Scientist: The target is a DUF3617 domain-containing protein from Gammaproteobacteria. Its site is a largely hydrophobic face of beta strands, flanked by a methionine-rich helical stretch and several charged residues.

The target sequence is: MTHTMTKMLFTGLMLASTQIHAADYDFEPGLWETTWKTEIIELDAPAEMEKLMRSMGNRPVYTETECIKDIASSFDSERDKENEGEECKTTTNRISANKMEFETSCTAPGEVTKTVGEIHFNGKTSTAKLEMTSASAEESMNIKSTLVGNGKYIGACD

The starting design, a helical minibinder of 66 residues, is: PKIPYRPYLFFFNFMVALAGFASPRRYRTVAEEFLEEFEELLERHPDPDLAAVVEEMRRKVERLRQ

How is each mutant judged?

Colleague: Structures and outcomes alike come from computer predictions, with nothing measured. Each mutant is compared with the parent, the best design up to that point. Mutations are always in the binder, and the residues they contact are the target's.

Scientist: Take F21E+K60N. Binder Phe21 rests against target Phe102, Thr115, Leu130 and Met132, while Lys60 hydrogen-bonds to Asn83.

Colleague: The modelled interface deteriorates sharply, so the parent stays. No reliable binding arrangement emerges. Placing a charge on that mostly nonpolar patch may be costly, but the two mutations aren't separated.

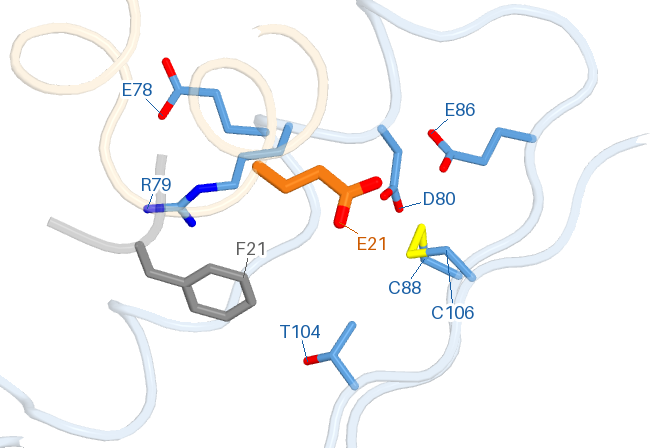
F21E overlaid on the parent's pose, with the old side chain gray, the new one orange, and target residues including Asp80, Thr104 and Cys106 blue. Here and below, any dashes link polar atoms that lie close in one sampled model; the description keeps to bonds found in a majority of the models.

Scientist: What about Y5H+A22L? Tyr5 grazes target Met49, and Ala22 sits against Trp36 and Tyr62.

Colleague: Predicted affinity is lower, and both are dropped. His5 still brushes Met49, while Leu22 keeps Trp36 and exchanges Tyr62 for Leu147. Leucine may be too bulky at this end of the first helix, though His5 could contribute.

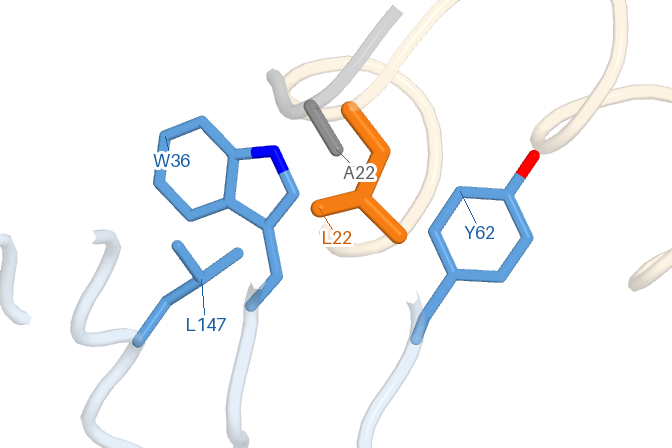
A22L beside target Trp36, Tyr62 and Leu147.

Scientist: In P7R+E33Y, the original proline touches target Pro46, Met49 and Met141, and the glutamate forms a salt bridge with Arg59. What happens?

Colleague: Predicted affinity is much lower, leaving the parent in place. Arg7 pairs with Glu139 and bonds to its backbone, but leaves Met49. Tyr33 lies against Met56 without the bridge. Binder Tyr8 and Phe11 also lose Met53 and Met56, respectively, so the new charge pair probably cannot repay the losses.

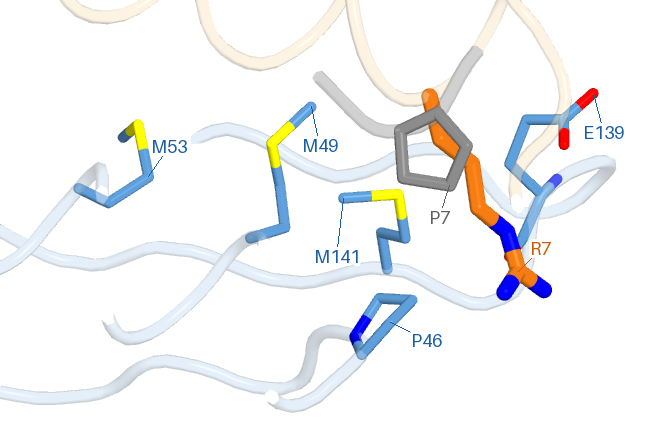
P7R among target Pro46, Met49, Glu139 and Met141.

Scientist: And F11A+F38L? Phe11 nestles among target Met53, Met56 and Ile143, and Phe38 also meets Met56.

Colleague: This pair is set aside because the modelled interface deteriorates greatly, and the binder can't be placed with confidence. Both mutations shrink aromatic side chains, plausibly removing surface that the flexible methionines mould around.

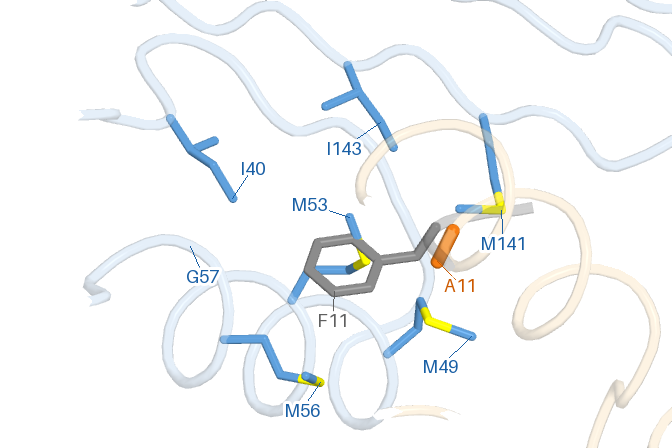
F11A with target Met53, Met56 and Ile143.

Scientist: How does F14I+K60R fare? Phe14 covers target Met132, Thr133, Ser134, Ile143 and Ser145, and Lys60 has its bond to Asn83.

Colleague: Far lower predicted affinity rules it out. The placement is too uncertain to assign contacts. Isoleucine branches close to the backbone and may fit poorly where a flat ring lies across strands, although Arg60 isn't cleared.

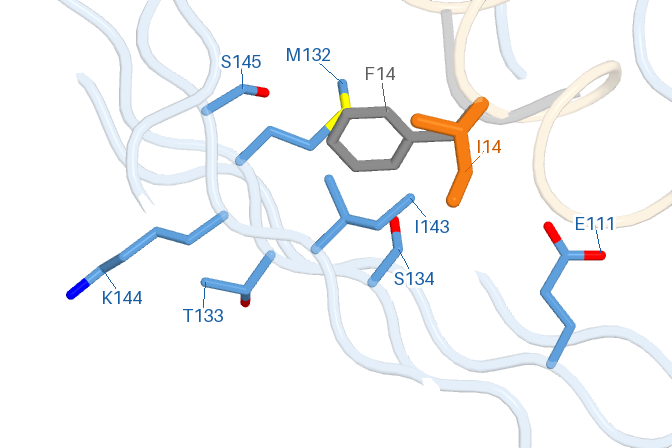
F14I near target Met132, Ser134, Ile143 and Ser145.

Scientist: F14H+K60M replaces the same residues, with the same starting contacts. What does that give?

Colleague: The modelled interface improves, and this mutant becomes the parent. His14 retains most of the ring's packing and hydrogen-bonds to target Ser134 and Ser145. Met60 has no consistent partner, while binder Phe11 and Met15 gain Ile40. A polar ring seems suited to those serines, though its effect isn't isolated.

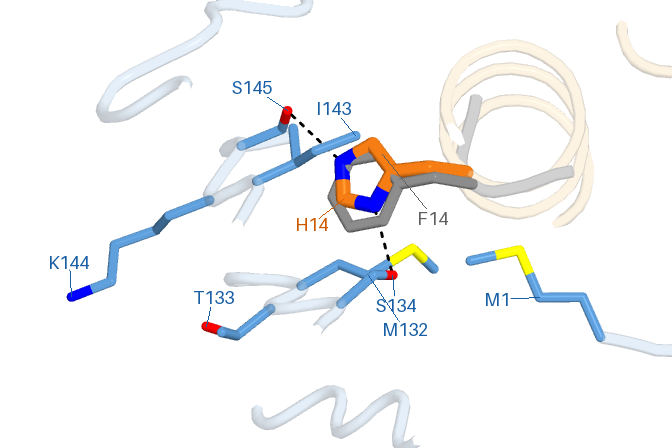
F14H near target Met132, Ser134, Ile143 and Ser145.

Scientist: Consider R6G+F10W. Arg6 forms a salt bridge with target Glu139, and Phe10 spans Glu111, Ser134, Ala135, Ser136, Met141 and Ile143.

Colleague: Predicted affinity is about the same, so neither is kept. The binder shifts, and Gly6 loses the bridge. Trp10 holds Ser134, Met141 and Ile143 while reaching Leu43 and Asn142. New contacts, including a hydrogen bond from binder Ser23 to Glu64, may offset those lost.

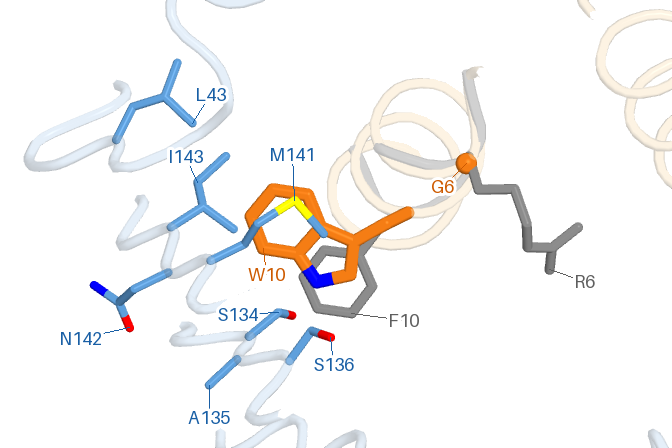
R6G+F10W with target Leu43, Ser134, Met141 and Ile143.

Scientist: What does R63Y do? Arg63, in the third helix, has no stable contact with the target.

Colleague: The modelled interface is essentially unchanged, and the parent stands. Tyr63 only skims Glu84, probably too peripheral a contact to matter.

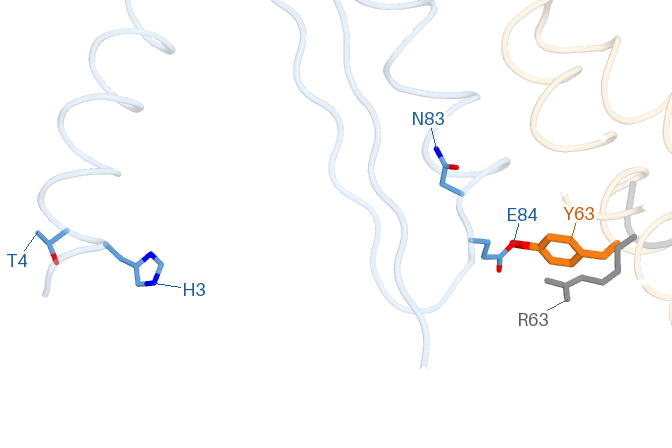
R63Y near target Asn83 and Glu84.

Scientist: And R26Q? Arg26, in the second helix, lies against target Tyr62 and Glu64, close to Arg59.

Colleague: Predicted affinity is higher, so Gln26 is carried forward. It keeps both packing partners. The likely benefit is relief of repulsion between two positive charges, with a neutral side chain still long enough to reach the surface.

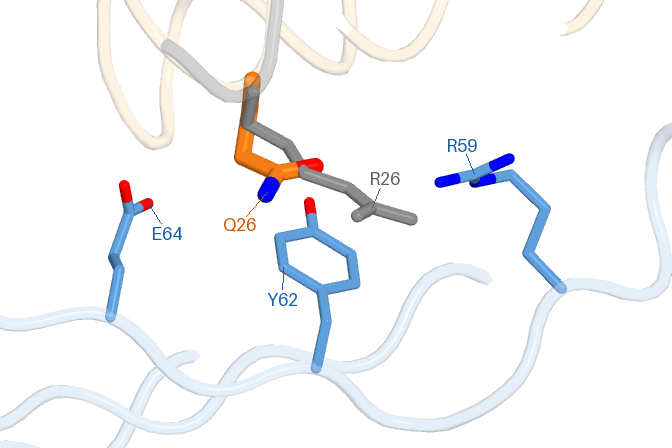
R26Q beside target Arg59, Tyr62 and Glu64.

Scientist: Next is R25Q+L41F. In this parent, Arg25 only brushes target Glu64, as Leu41 does Leu52.

Colleague: There is little change in predicted affinity, and the pair isn't adopted. Gln25 makes no lasting contact, while Phe41 settles against Leu52. Either both effects are small or they cancel.

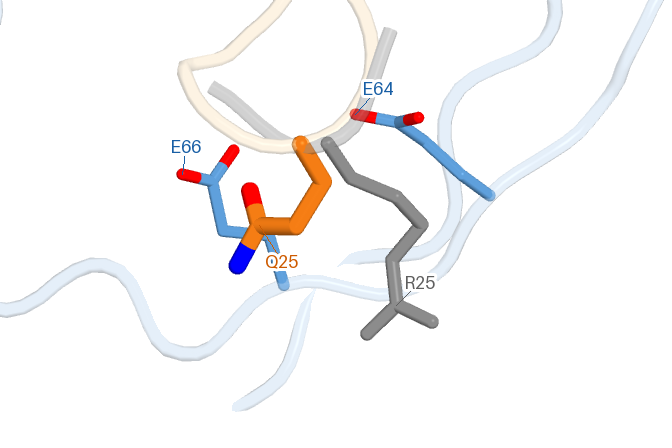
R25Q with target Glu64 and Glu66.

Scientist: What about P4N+F34L? Pro4, in the opening loop, has no regular partner, and Phe34 touches target Met56 and Arg59.

Colleague: With these the modelled interface improves, and both enter the parent. Asn4 hydrogen-bonds to Glu139, and Leu34 keeps only Met56. The binder repositions, bringing its Met15 to Gly57, Phe21 to Thr104 and Gln26 to Trp36, while Ala22 leaves Tyr62. The new bond, the altered seating or both could be responsible.

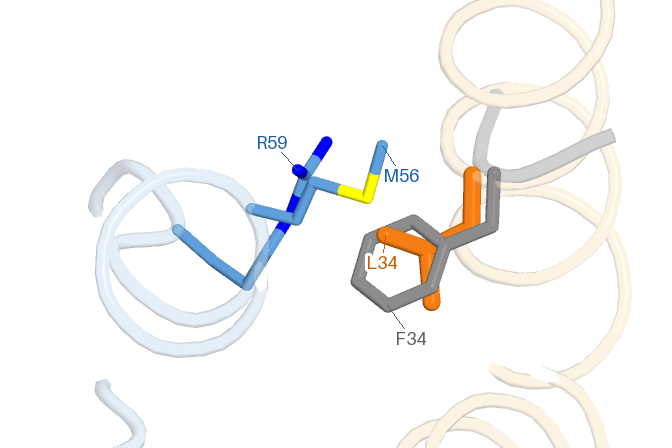
F34L beside target Met56 and Arg59.

Scientist: Take F21Q+Y27H. Phe21 now covers target Phe102, Thr104, Thr115, Leu130 and Met132, whereas Tyr27 has no settled contact.

Colleague: Predicted affinity holds roughly level, and the parent is retained. Gln21 touches just Leu130 and Met132, and His27 remains unengaged. The contacts don't explain why the lost packing costs so little. Neutral glutamine may be easier to accommodate than the earlier glutamate, but the parent and accompanying mutation differ too.

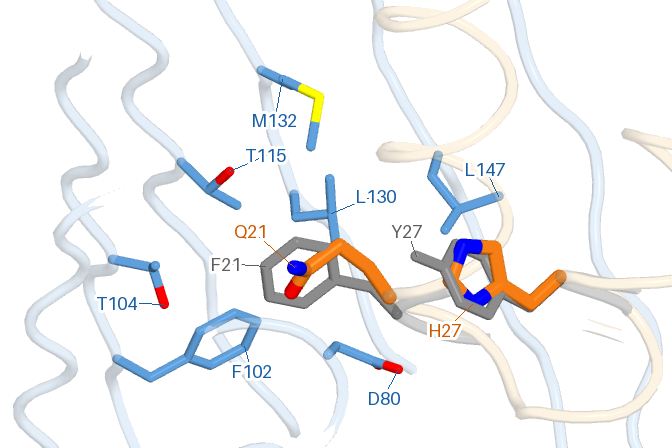
F21Q+Y27H with target Phe102, Thr115, Leu130 and Met132.

Scientist: How about N4F+E33W? Asn4 bonds to target Glu139, while Glu33 pairs with Arg59 and both touches and hydrogen-bonds to Tyr62.

Colleague: The modelled interface deteriorates, so neither goes forward. Phe4 merely grazes Met49, and Trp33 rests on Met56. Binder Met15, Gln26 and Val30 lose packing as well. The large rings apparently fail to replace well-matched polar interactions.

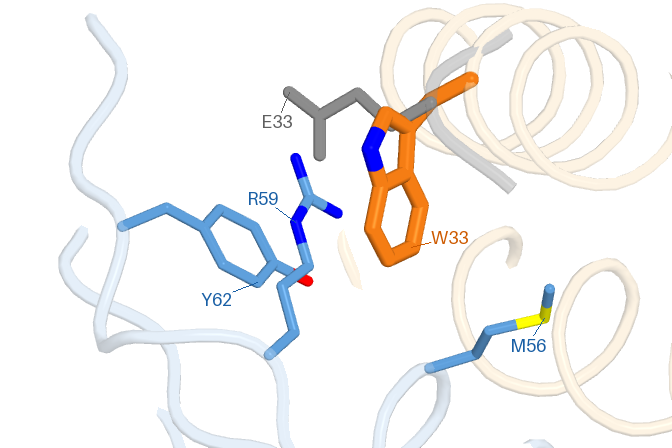
E33W near target Met56, Arg59 and Tyr62.

Scientist: And P24R+Q26Y? Pro24 lightly touches target Glu66, and Gln26 meets Trp36 and Tyr62 while hydrogen-bonding to Glu64.

Colleague: Predicted affinity is comparable, so the parent stays. Arg24 reaches Glu78. Tyr26 keeps both aromatic neighbours and bonds to Thr38 instead. With contacts both gained and lost elsewhere, it looks like an even exchange.

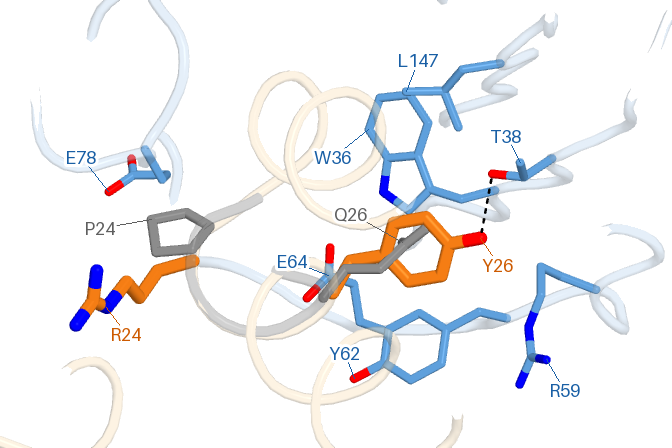
P24R+Q26Y with target Trp36, Thr38, Tyr62 and Glu78.

Scientist: What does Q26F do alone, starting from those same glutamine contacts?

Colleague: It leaves the modelled interface about as good as before, and Gln26 remains. Phe26 lies against target Trp36, Thr38 and Tyr62. Ring packing may compensate for the missing bond to Glu64 and for the one binder Glu33 loses to Tyr62.

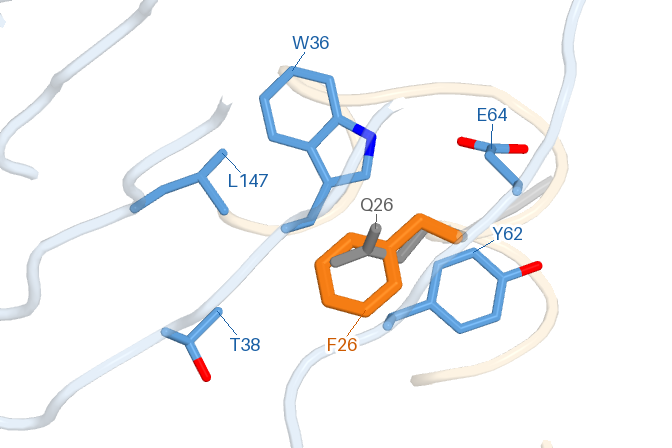
Q26F among target Trp36, Thr38, Tyr62 and Glu64.

Scientist: Consider F10Y+E37W. Phe10 still spans target Glu111, Ser134 through Ser136, Met141 and Ile143. Glu37 touches Met56 and forms a salt bridge with Arg59.

Colleague: Here predicted affinity is lower, and the mutant is discarded. In a shifted pose, Tyr10 contacts Glu111, Ser136 and Glu139, away from the hydrophobic Met141 and Ile143. Trp37 keeps Met56 without the bridge. The added hydroxyl may favor more polar surroundings, and losing the charge pair could matter as much.

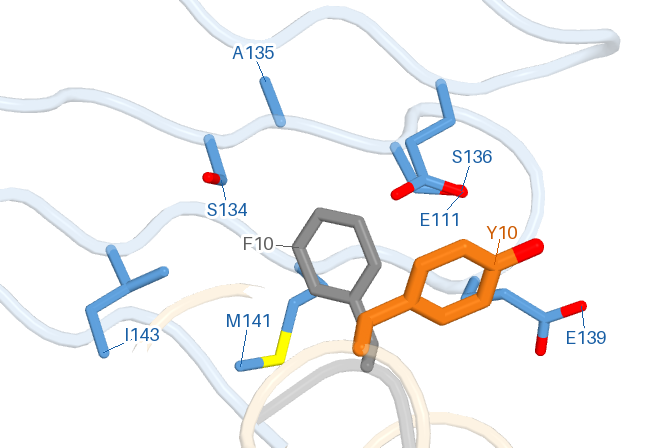
F10Y with target Glu111, Ser136, Glu139, Met141 and Ile143.

Scientist: What happens with Y5G+A22T? Tyr5 skims target Met49, and Ala22 now touches only Trp36.

Colleague: The modelled interface deteriorates, and the parent is kept. Gly5 has no dependable contact, while Thr22 adds Tyr62 and Leu147. Binder Arg25 gains salt bridges to Glu64 and Glu66, but binder His14, Phe21 and Gln26 each lose some packing. As with leucine, extra bulk at position 22 may disturb the fit. Both mutants also remove Tyr5, however, and glycine can loosen a helix.

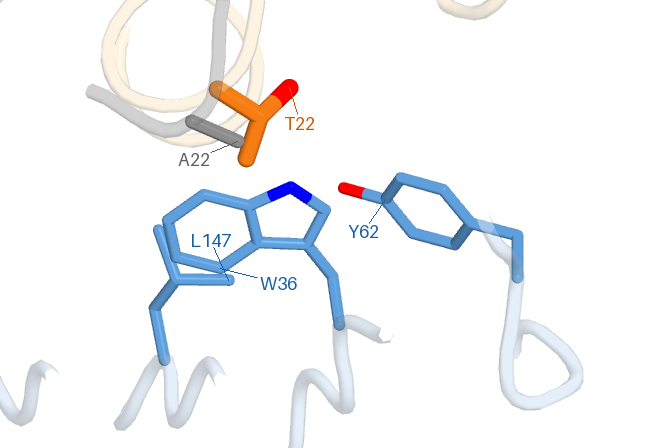
A22T beside target Trp36, Tyr62 and Leu147.

Scientist: And S23R+R25K? Ser23, in the loop between helices, hydrogen-bonds to target Glu64, which Arg25 just brushes.

Colleague: Predicted affinity hardly moves, so both are left out. Arg23 makes backbone hydrogen bonds with Thr34 and Trp36, pairs with Glu66, touches Ile68 and bonds to Ser74. Lys25 bonds to the backbone of Ser74 and Asp76. Binder Phe11 and Met15 lose Ile40, though, and the new polar contacts may do little more than replace bonds to water.

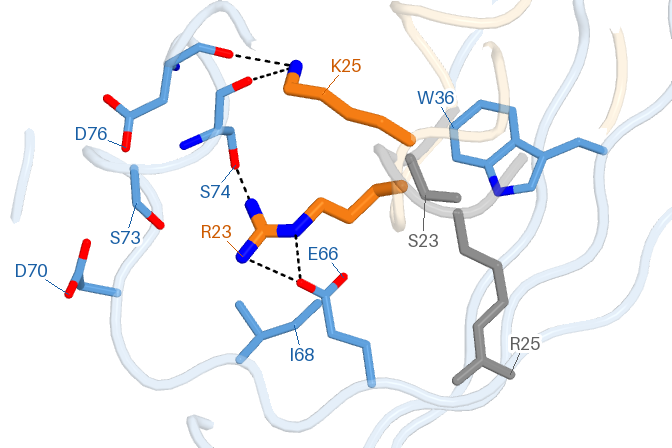
S23R+R25K with target Trp36, Glu66, Ile68, Ser74 and Asp76.

Scientist: How does Q26Y+M60K compare? Gln26 has target Trp36, Tyr62 and Glu64 as partners, while Met60 has none that persists.

Colleague: The modelled interface is much the same, and the parent stands. Tyr26 again keeps the aromatic contacts and bonds to Thr38, while Lys60 only grazes Glu82 and Asn83. This suggests that position 26 accepts several neutral side chains and position 60 contributes little here.

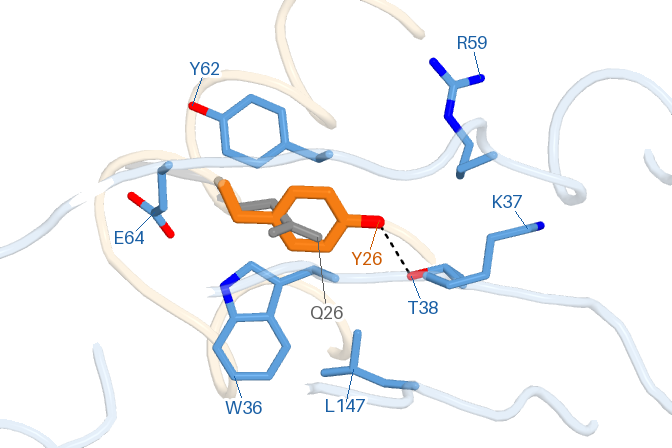
Q26Y among target Trp36, Thr38, Tyr62 and Glu64.

Scientist: Which design ranks highest overall?

Colleague: The one carrying P4N+F14H+R26Q+F34L+K60M. Its predicted affinity is far higher than the starting design's, and its interface is modelled with confidence.

Its sequence is: PKINYRPYLFFFNHMVALAGFASPRQYRTVAEELLEEFEELLERHPDPDLAAVVEEMRRMVERLRQ

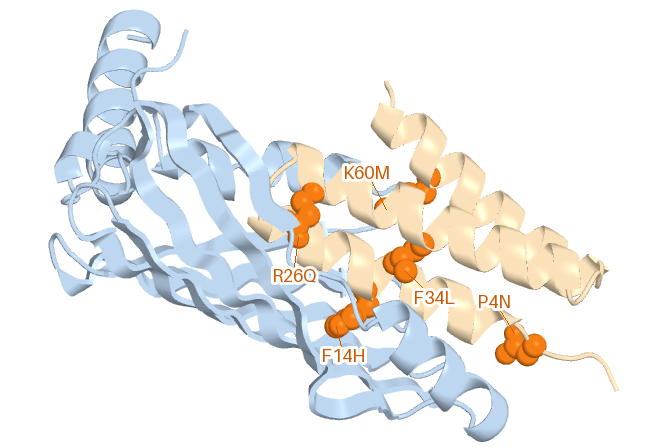
The whole final complex, with the target pale blue, the binder pale orange and side chains that differ from the start as orange spheres.

Scientist: So what does this target want from a binder?

Colleague: The predictions favor a mostly hydrophobic first helix. Binder Pro7, Tyr8 and Phe11 cover the target's Met49, Met53 and Met56 region, Phe10 reaches Met141 and Ile143, and Leu18 and Phe21 lie around Met132. At position 14 they favor a flat ring able to hydrogen-bond to target Ser134 and Ser145, and at 22 a small side chain beside Trp36.

On the second helix, they favor a neutral residue at 26, where glutamine, tyrosine and phenylalanine fare similarly. Hydrophobic residues at 34 and 38 meet target Met56, and acidic ones at 33 and 37 complement Arg59. In the opening loop, a hydrogen-bond donor at 4 suits target Glu139.

The clearest thing to avoid is arginine at 26, near target Arg59. The other warnings rest on paired mutations and are less certain: arginine at 7, tyrosine at 10, alanine at 11, isoleucine at 14, glutamate at 21, bulk at 22, and aromatics replacing the acids at 33 and 37. Extra contacts around the rim seldom raise predicted affinity, so the predictions favor preserving the central packing and matching the polar groups beside it.